The target was a molybdopterin-dependent oxidoreductase from Cyclobacterium.

Target sequence, possibly a single domain of the protein: MHGLLPQPIELTMDAVRQTGVREVEVLGKGGEKVRYKGVNLSAVLKEAGAPLGEALRGQNMAQYLVVRARDGYRVVFSLAEIDPALTDQVVLLAFLSNGEPLGPGVGPFRLVVPQDKRQARWVREVTDIEVKIAKE

Starting nanobody, numbered sequentially along the chain: QVQLVESGGGLVQAGGSLRLSCAASGSVSGVIGVGWYRQAPGKQRELVATIELGLPPEYADSVKGRFTISRDNAKNTVYLQMNSLKPEDTAVYYCRHLLLRRTEVADYWGQGTQVTVSS

Backbone model:
Amino acid sequence: MHGLLPQPIELTMDAVRQTGVREVEVLGKGGEKVRYKGVNLSAVLKEAGAPLGEALRGQNMAQYLVVRARDGYRVVFSLAEIDPALTDQVVLLAFLSNGEPLGPGVGPFRLVVPQDKRQARWVREVTDIEVKIAKE
Amino acid sequence: QVQLVESGGGLVQAGGSLRLSCAASGSVSGVIGVGWYRQAPGKQRELVATIELGLPPEYADSVKGRFTISRDNAKNTVYLQMNSLKPEDTAVYYCRHLLLRRTEVADYWGQGTQVTVSS
């Protein structure tokens, strides 16, 4: 099942062009700085037709996404916690770390969620992004 | 496939200028980043300048104010204007392109061009 959108969500050049390549700097496990570059997940969702901004109201507020890793690990975000009209939270779909493509076991794409206090939602090897709605 | 060909290197006196060019050919669609790196003898390759889509150009501290990266999208060419050159700028300079593909970011490098700055 691919959720409410007609096609699986993919990273496209159009999504990248919306906001450009974005960067977040985080502290790694040993205290070293890591600069991730990628695209805001909100831009990917907006390009795919998700109801963000003024459209995120009423029944659309019950929409959420599932992000899946190659190994079947998955996490959930509400659209509201990603939409820049509603939150300052940055969720980055990253493809570079410190200037290099993400390596085996992590890339080619991962999530970076710098405002989470733990990295449980920093999905590695992202294969699938699906939008769903909470049923009544 | 993408080929990157650098040109414009050579020997120059300290205080002089050079302009490097990097021409990209082949399947050159989806460019999300371009850059210049350099490697001096006995040192690791280091970032000199980069342009990523939607971000301002970034420069290594050692070249800020002296080097300018620019891009001509119509010609698929990236430039590095190097002014006020110093002997420590002596290195092989490499062009890099990052392209968004369907399931990956493809990473291409040129063969490099030698820049030698005499004191």
């Amino acid at each position: 099942m691919h959720g409410l959108l007609p096609q699986p969500i993919e990273l496209t050049m159009d999504a990248v062009r919306q906001t450009g390549v974005r960067e977040v700097e985080v502290l790694g496990k040993g205290g070293e700085k890591v600069r991730y570059k990628g695209v805001n997940l909100s831009a990917v969702l907006k390009e795919a037709g998700a109801p963000l901004g003024e459209a995120l109201r009423g029944q659309n507020m019950a929409q959420y996404l599932v992000v899946r890793a190659r190994d079947g690990y998955r996490v959930v975000f509400s659209l509201a916690e990603i939409d820049p009209a509603l939150t300052d939270q940055v969720v980055l779909l990253a493809f570079l770390s410190n200037g290099e493509p993400l390596g085996p076991g992590v890339g080619p794409f991962r999530l970076v969620v710098p405002q989470d206090k733990r990295q449980a939602r920093w999905v590695r090897e992202v294969t699938d992004i699906e939008v769903k709605i909470a049923k009544e | 496939q993408v080929q990157l060909v650098e040109s414009g290197g050579g020997l120059v006196q300290a205080g002089g200028s050079l302009r490097l060019s990097c021409a990209a050919s082949g399947s050159v669609s989806g460019v999300i980043g371009v850059g210049w790196y350099r490697q001096a003898p006995g040192k690791q390759r280091e970032l000199v300048a980069t342009i990523e889509l939607g971000l301002p150009p970034e420069y290594a501290d050692s070249v800020k104010g002296r080097f300018t990266i620019s891009r001509d999208n119509a010609k698929n060419t990236v430039y590095l204007q190097m002014n006020s050159l110093k002997p420590e700028d002596t290195a092989v300079y490499y062009c890099r392109h990052l392209l968004l593909r369907r399931t990956e970011v493809a990473d291409y490098w040129g063969q490099g061009t030698q820049v030698t700055v005499s004191s």

Every structure and effect described here was computed, and none rests on a binding measurement.

The first mutant, L53F/E58V/E104D, was predicted to be severely damaging, and no reliable complex could be modelled. In the starting binder, L53 of CDR2 lay against the target's helical residues V16 and R17, while E58 formed salt bridges with target R35 and K37. Binder E104 only grazed the surface. A bulky ring at 53 or the lost charge at 58 could have been responsible, but the effects could not be separated.

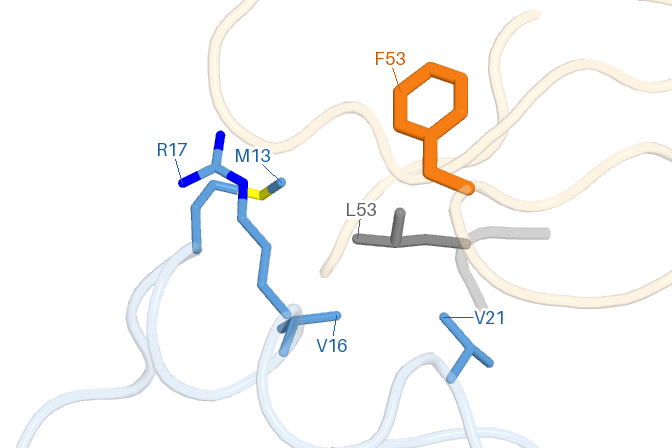
L53F laid onto the earlier pose near target M13, V16, R17 and V21, with the old side chain gray, the new one orange and target residues blue. Here and below, any dashes link polar atoms that lie close in one sampled model; only those that persist from model to model count as bonds in the text.

L100V, in CDR3, was predicted to be damaging. The binder's leucine had rested on target L11, T12 and M13, where a loop runs into a helix. Valine kept M13 but exchanged L11 and T12 for F95 and F109. Although it was still hydrophobic, the shorter side chain apparently could not fill the site in the same way.

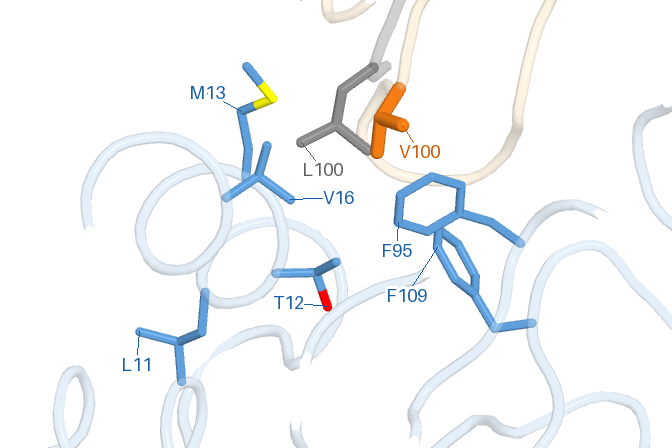
L100V among target L11, T12, M13, F95 and F109.

For L98R/V105G/D107R, the prediction was severely damaging, with no dependable pose. These CDR3 residues had packed against target L96, F95 and P101, respectively. Arginine at 107 might have suited the nearby target E100 better than aspartate did, but the mutant also put a charge on one hydrophobic contact and removed another, which may have outweighed any benefit.

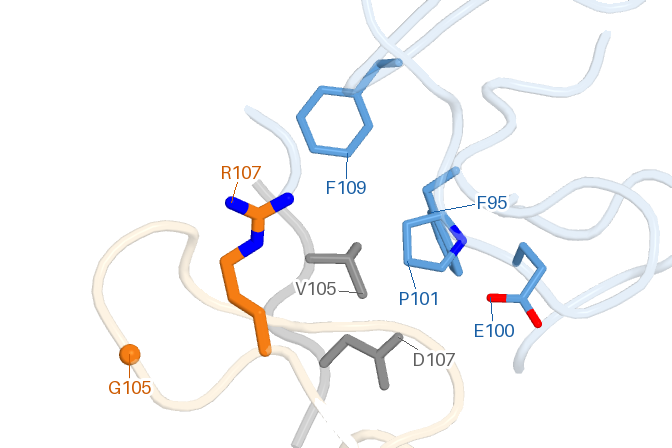
D107R and V105G laid onto the earlier pose beside target F95, E100, P101 and F109.

L100Q was predicted to be severely damaging on its own. The binder's contacts with target L11, T12 and M13 gave way to a complex too uncertain to interpret. Glutamine is close to leucine in size but ends in a polar amide, so this site probably needed a nonpolar group as well as sufficient reach.

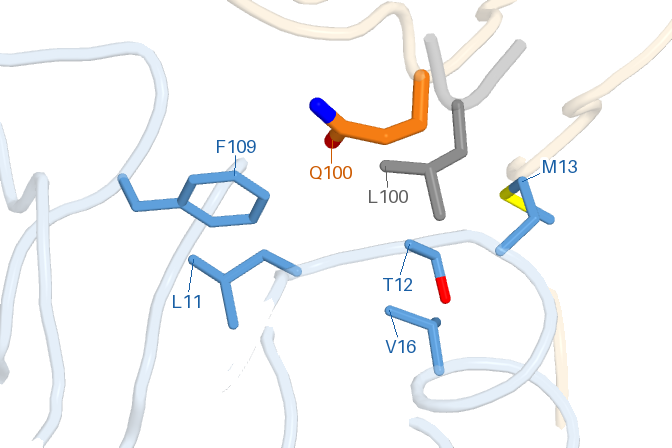
L100Q near target L11, T12, M13, V16 and F109.

The combination E52F/R102G/T103S was predicted to be advantageous and became the current lead. Binder E52, in CDR2, had formed a salt bridge with target K37. Phenylalanine gave that up but still packed against the lysine and also reached target V21 and L96, while binder V105 gained contact with target F109. Positions 102 and 103 remained peripheral. Broader hydrophobic packing at 52 was the likeliest explanation, although that mutation was not tested alone.

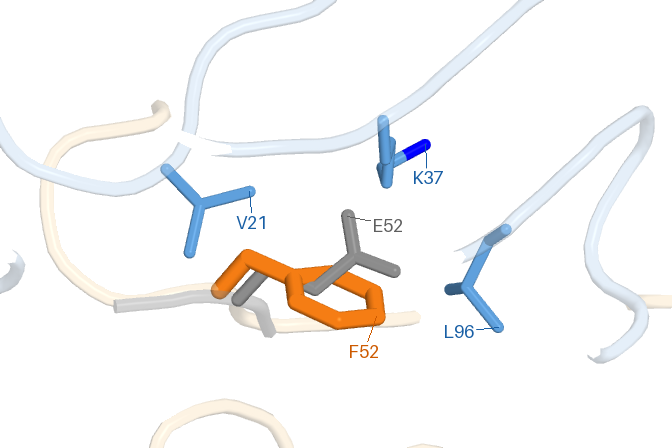
E52F with target V21, K37 and L96.

I32G, made in CDR1 of this new lead, was predicted to be severely damaging. The isoleucine had spanned M13 and V16 on the target's helix and F95 on a strand, whereas glycine made no lasting contact. The binder shifted, and its L53 lost a backbone hydrogen bond to target V21. I32 therefore seemed to help seat the neighbouring loops as well as cover hydrophobic surface.

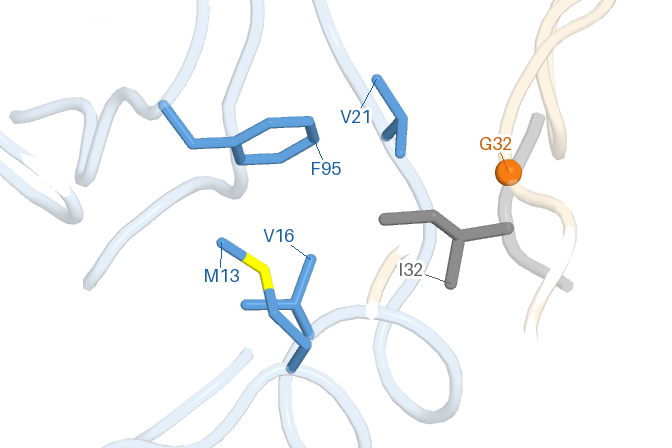
I32G near target M13, V16, V21 and F95.

A severely damaging effect was predicted for V105D, which yielded no credible pose. In the current lead, V105 lay against the rings of target F95 and F109. Burying a carboxylate there would strip it of water without offering a countercharge, a plausible reason for the result.

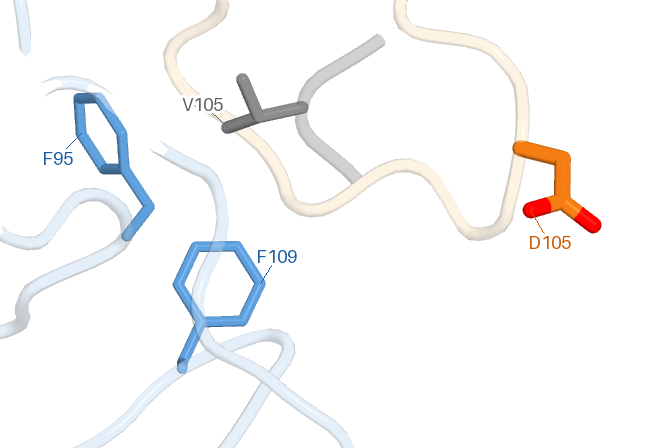
V105D laid onto the earlier pose beside target F95 and F109.

V105I was predicted to be advantageous and was carried forward. Isoleucine touched the same target residues as valine, F95 and F109. It preserved the branched, nonpolar character of the position while adding one carbon, which presumably filled the space against the rings more completely.

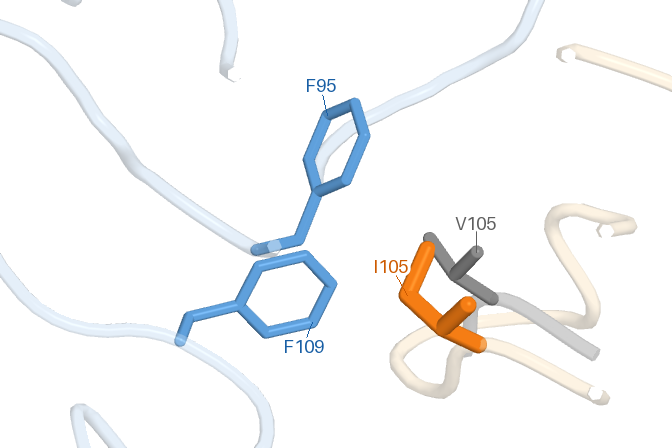
V105I against target F95 and F109.

The double mutant L53I/L99Q was predicted to be advantageous, and it replaced the current lead. Binder I53 retained the leucine's packing on target V16 and its backbone hydrogen bond with V21. Neither residue at binder position 99 engaged the target consistently. A new hydrogen bond appeared between the backbone of binder S29 and target R17, suggesting a subtle adjustment of the loops, but the contacts did not reveal which mutation mattered.

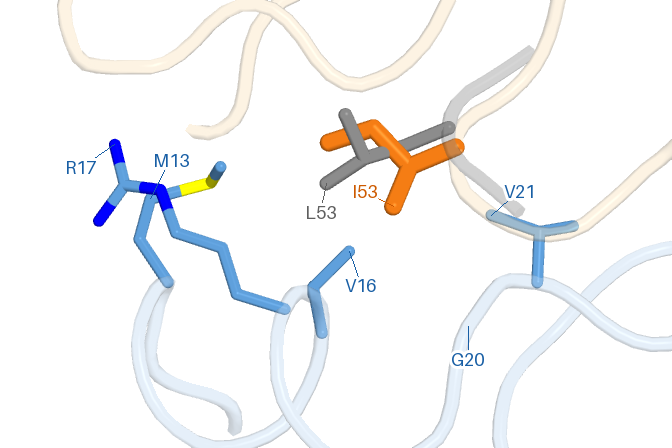
L53I beside target V16, R17, G20 and V21.

S29Y/R96W/L100I was predicted to be damaging. Binder Y29 packed on target M13 in place of the bond to R17. Tryptophan at 96 lay against target L96, but lacked the arginine's salt bridge with target E100 and hydrogen bond to the G99 backbone, which binder Y37 now bonded instead. Binder I100 held only target L11. The new packing apparently did not repay these losses.

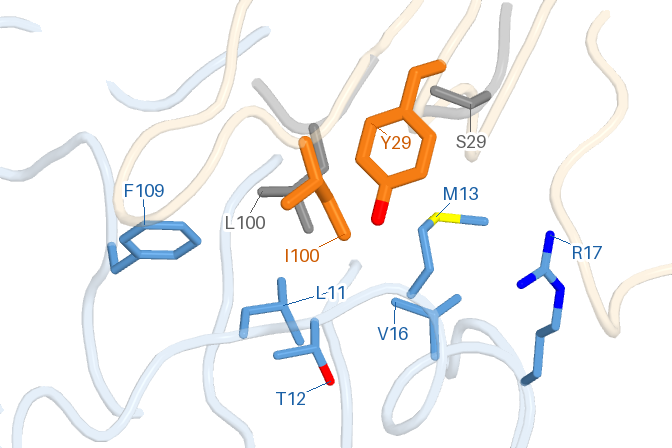
L100I and S29Y near target L11, T12, M13 and R17.

With I32G/R96K/L100R, the predicted effect was severely damaging, and the binder could not be placed reliably. The mutant removed the binder's I32 side chain and introduced a charge where L100 had met target L11, T12 and M13. Since I32G had already been very costly alone, little could be learned about whether lysine could stand in for arginine at 96.

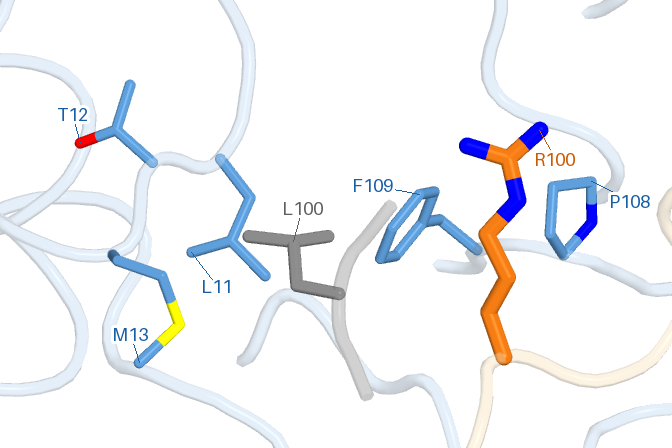
L100R laid onto the earlier pose near target L11, T12, M13 and F109.

L100I/S103A was predicted to be damaging. Binder I100 contacted target L11 and M13 but no longer T12, and position 103 touched the target only lightly as either residue. Isoleucine, like valine, branches next to the backbone, and that shape may fit this site less well than leucine's. A contribution from S103A could not be excluded.

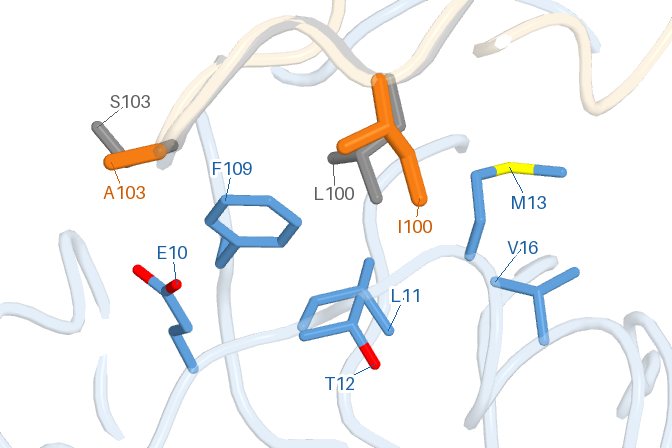
L100I and S103A near target E10, L11, T12 and M13.

The prediction for I32V/F52E/L100F was damaging. Binder V32 kept target F95 but lost M13 and V16, both of which the larger F100 now touched. E52 formed salt bridges with target R35 and K37, yet also approached the like-charged E23. The pose shifted, and binder I53 lost its backbone bond with target V21. The added salt bridges thus did not appear to compensate for the disturbed fit.

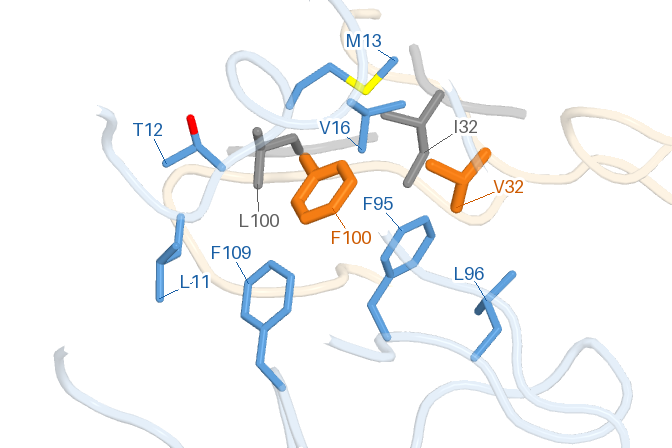
L100F and I32V among target T12, M13, V16, F95 and F109.

I53L/G102R/A106L, which restored two starting residues, was predicted to be damaging. Binder L53 kept the backbone bond with target V21 but packed on R17 rather than V16, and neither R102 nor L106 made a persistent contact. Binder S29 lost its bond to target R17, and D107 left target P101. This was consistent with a preference for isoleucine at 53, although the CDR3 mutations could also have acted through loop shape.

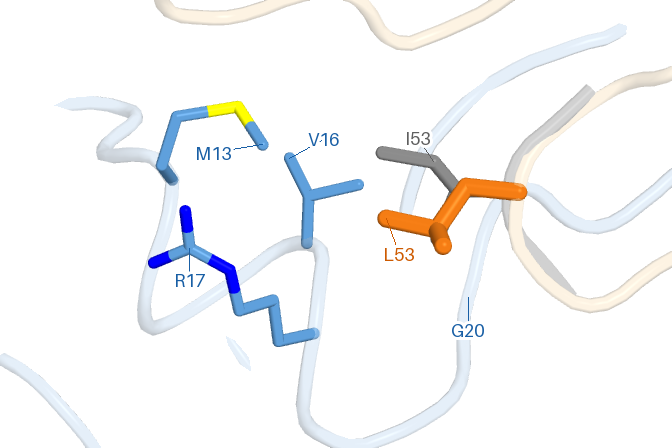
I53L near target M13, V16, R17 and G20.

G30R/F52L/S103M was predicted to be severely damaging. Binder L52 touched the same target residues as phenylalanine had. At position 30, where glycine had skimmed target M13, arginine paired with target E10 but came close to the positive R17. Binder M103 packed on target I9 and F109, while L100 lost target L11. Charge repulsion or crowding may have contributed, but the contacts did not fully explain so large an effect.

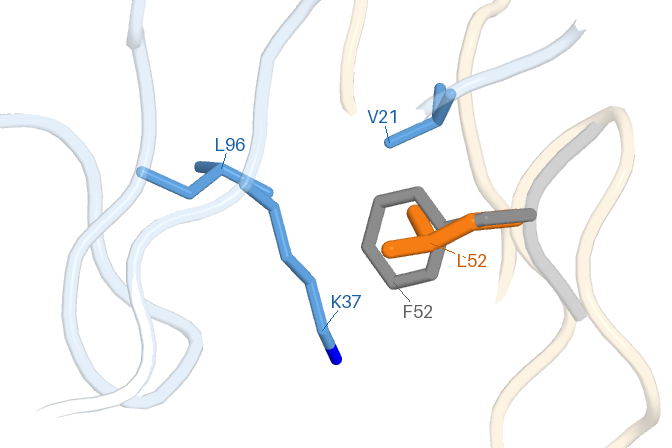
F52L with target V21, K37 and L96.

For F52I/L100F, a damaging effect was predicted. Binder I52 retained target V21 and K37 but fell short of L96. F100 lost target L11 and spread across I9, T12, M13, V16 and F95, while binder I32 lost M13 and V16. As in the earlier L100F mutant, the ring seemed to take over surface that position 32 had covered, so its wider reach offered no evident gain.

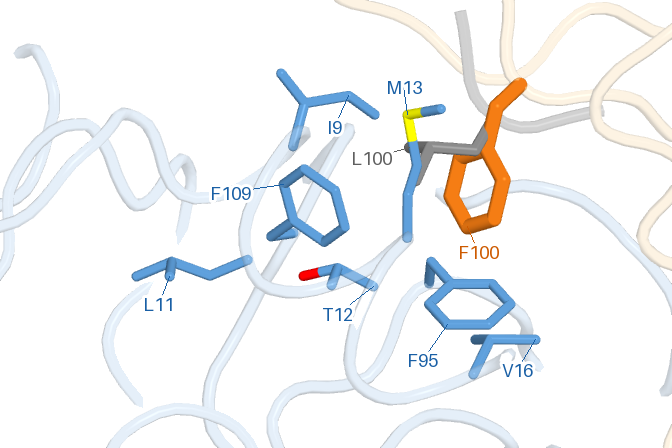
L100F among target I9, T12, M13, V16 and F95.

The single mutation R96N was predicted to be severely damaging. The binder's arginine had held a target loop through a hydrogen bond to the G99 backbone and a salt bridge with E100. With the shorter, neutral asparagine, the binder adopted a different pose in which N96 bonded to target R17. The arginine's length and charge probably helped to fix the orientation of the whole nanobody.

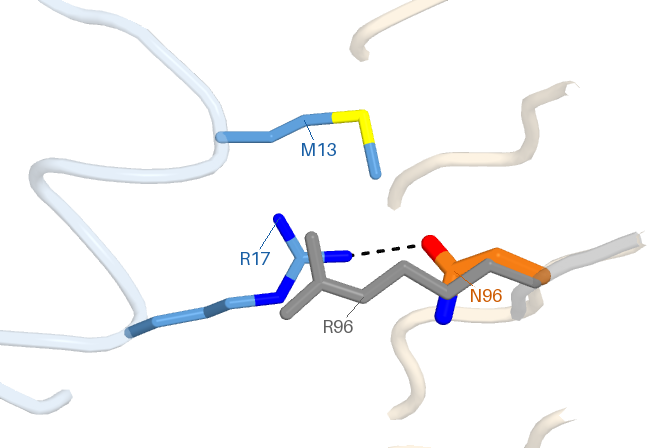
R96N near target M13 and R17, with the old binder laid onto the new pose.

The best design overall carried E52F/L53I/L99Q/R102G/T103S/V105I. It was predicted to be far better than the starting nanobody, and its interface was modelled with confidence.

Final sequence: QVQLVESGGGLVQAGGSLRLSCAASGSVSGVIGVGWYRQAPGKQRELVATIFIGLPPEYADSVKGRFTISRDNAKNTVYLQMNSLKPEDTAVYYCRHLQLRGSEIADYWGQGTQVTVSS

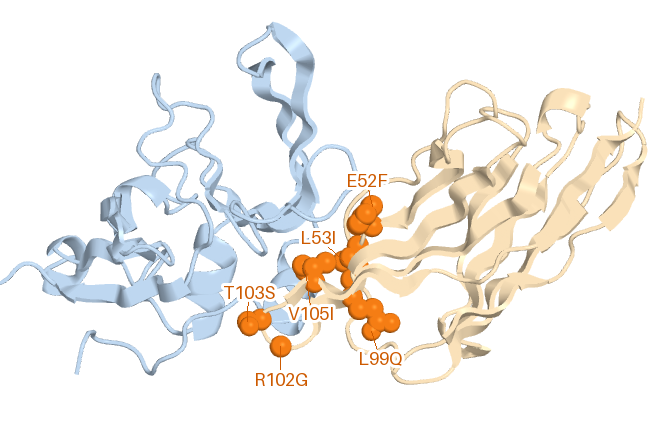
The final complex, with the target pale blue, the binder pale orange and side chains that differ from the start as orange spheres.

Taken together, the predictions favored closely fitted hydrophobic side chains over the target surface formed by L11, M13, V16, F95 and F109. On the binder, this meant isoleucine at 32 to span helix and strand, leucine at 100 against target L11 to M13, and isoleucine at 105 against the two phenylalanines. Single mutations supported each of these choices. In CDR2, with evidence only from combined mutations, the predictions favored phenylalanine at 52 across target V21, K37 and L96, and isoleucine at 53, with its backbone bonded to target V21.

The clearest polar requirement was the binder's arginine at 96, directed at target G99 and E100. The best design also retained binder L55 on target V21 and K37, L98 on target L96, and the salt bridge from E58 to target K37, though none was examined in isolation.

The predictions argued against removing the side chain at binder position 32, placing polar or charged groups at 100 or 105, and replacing arginine 96 with a short, neutral residue. Even other hydrophobic residues at 100 appeared only in poorer designs. Extra contacts or salt bridges were not favored when they came with a loss of the existing packing.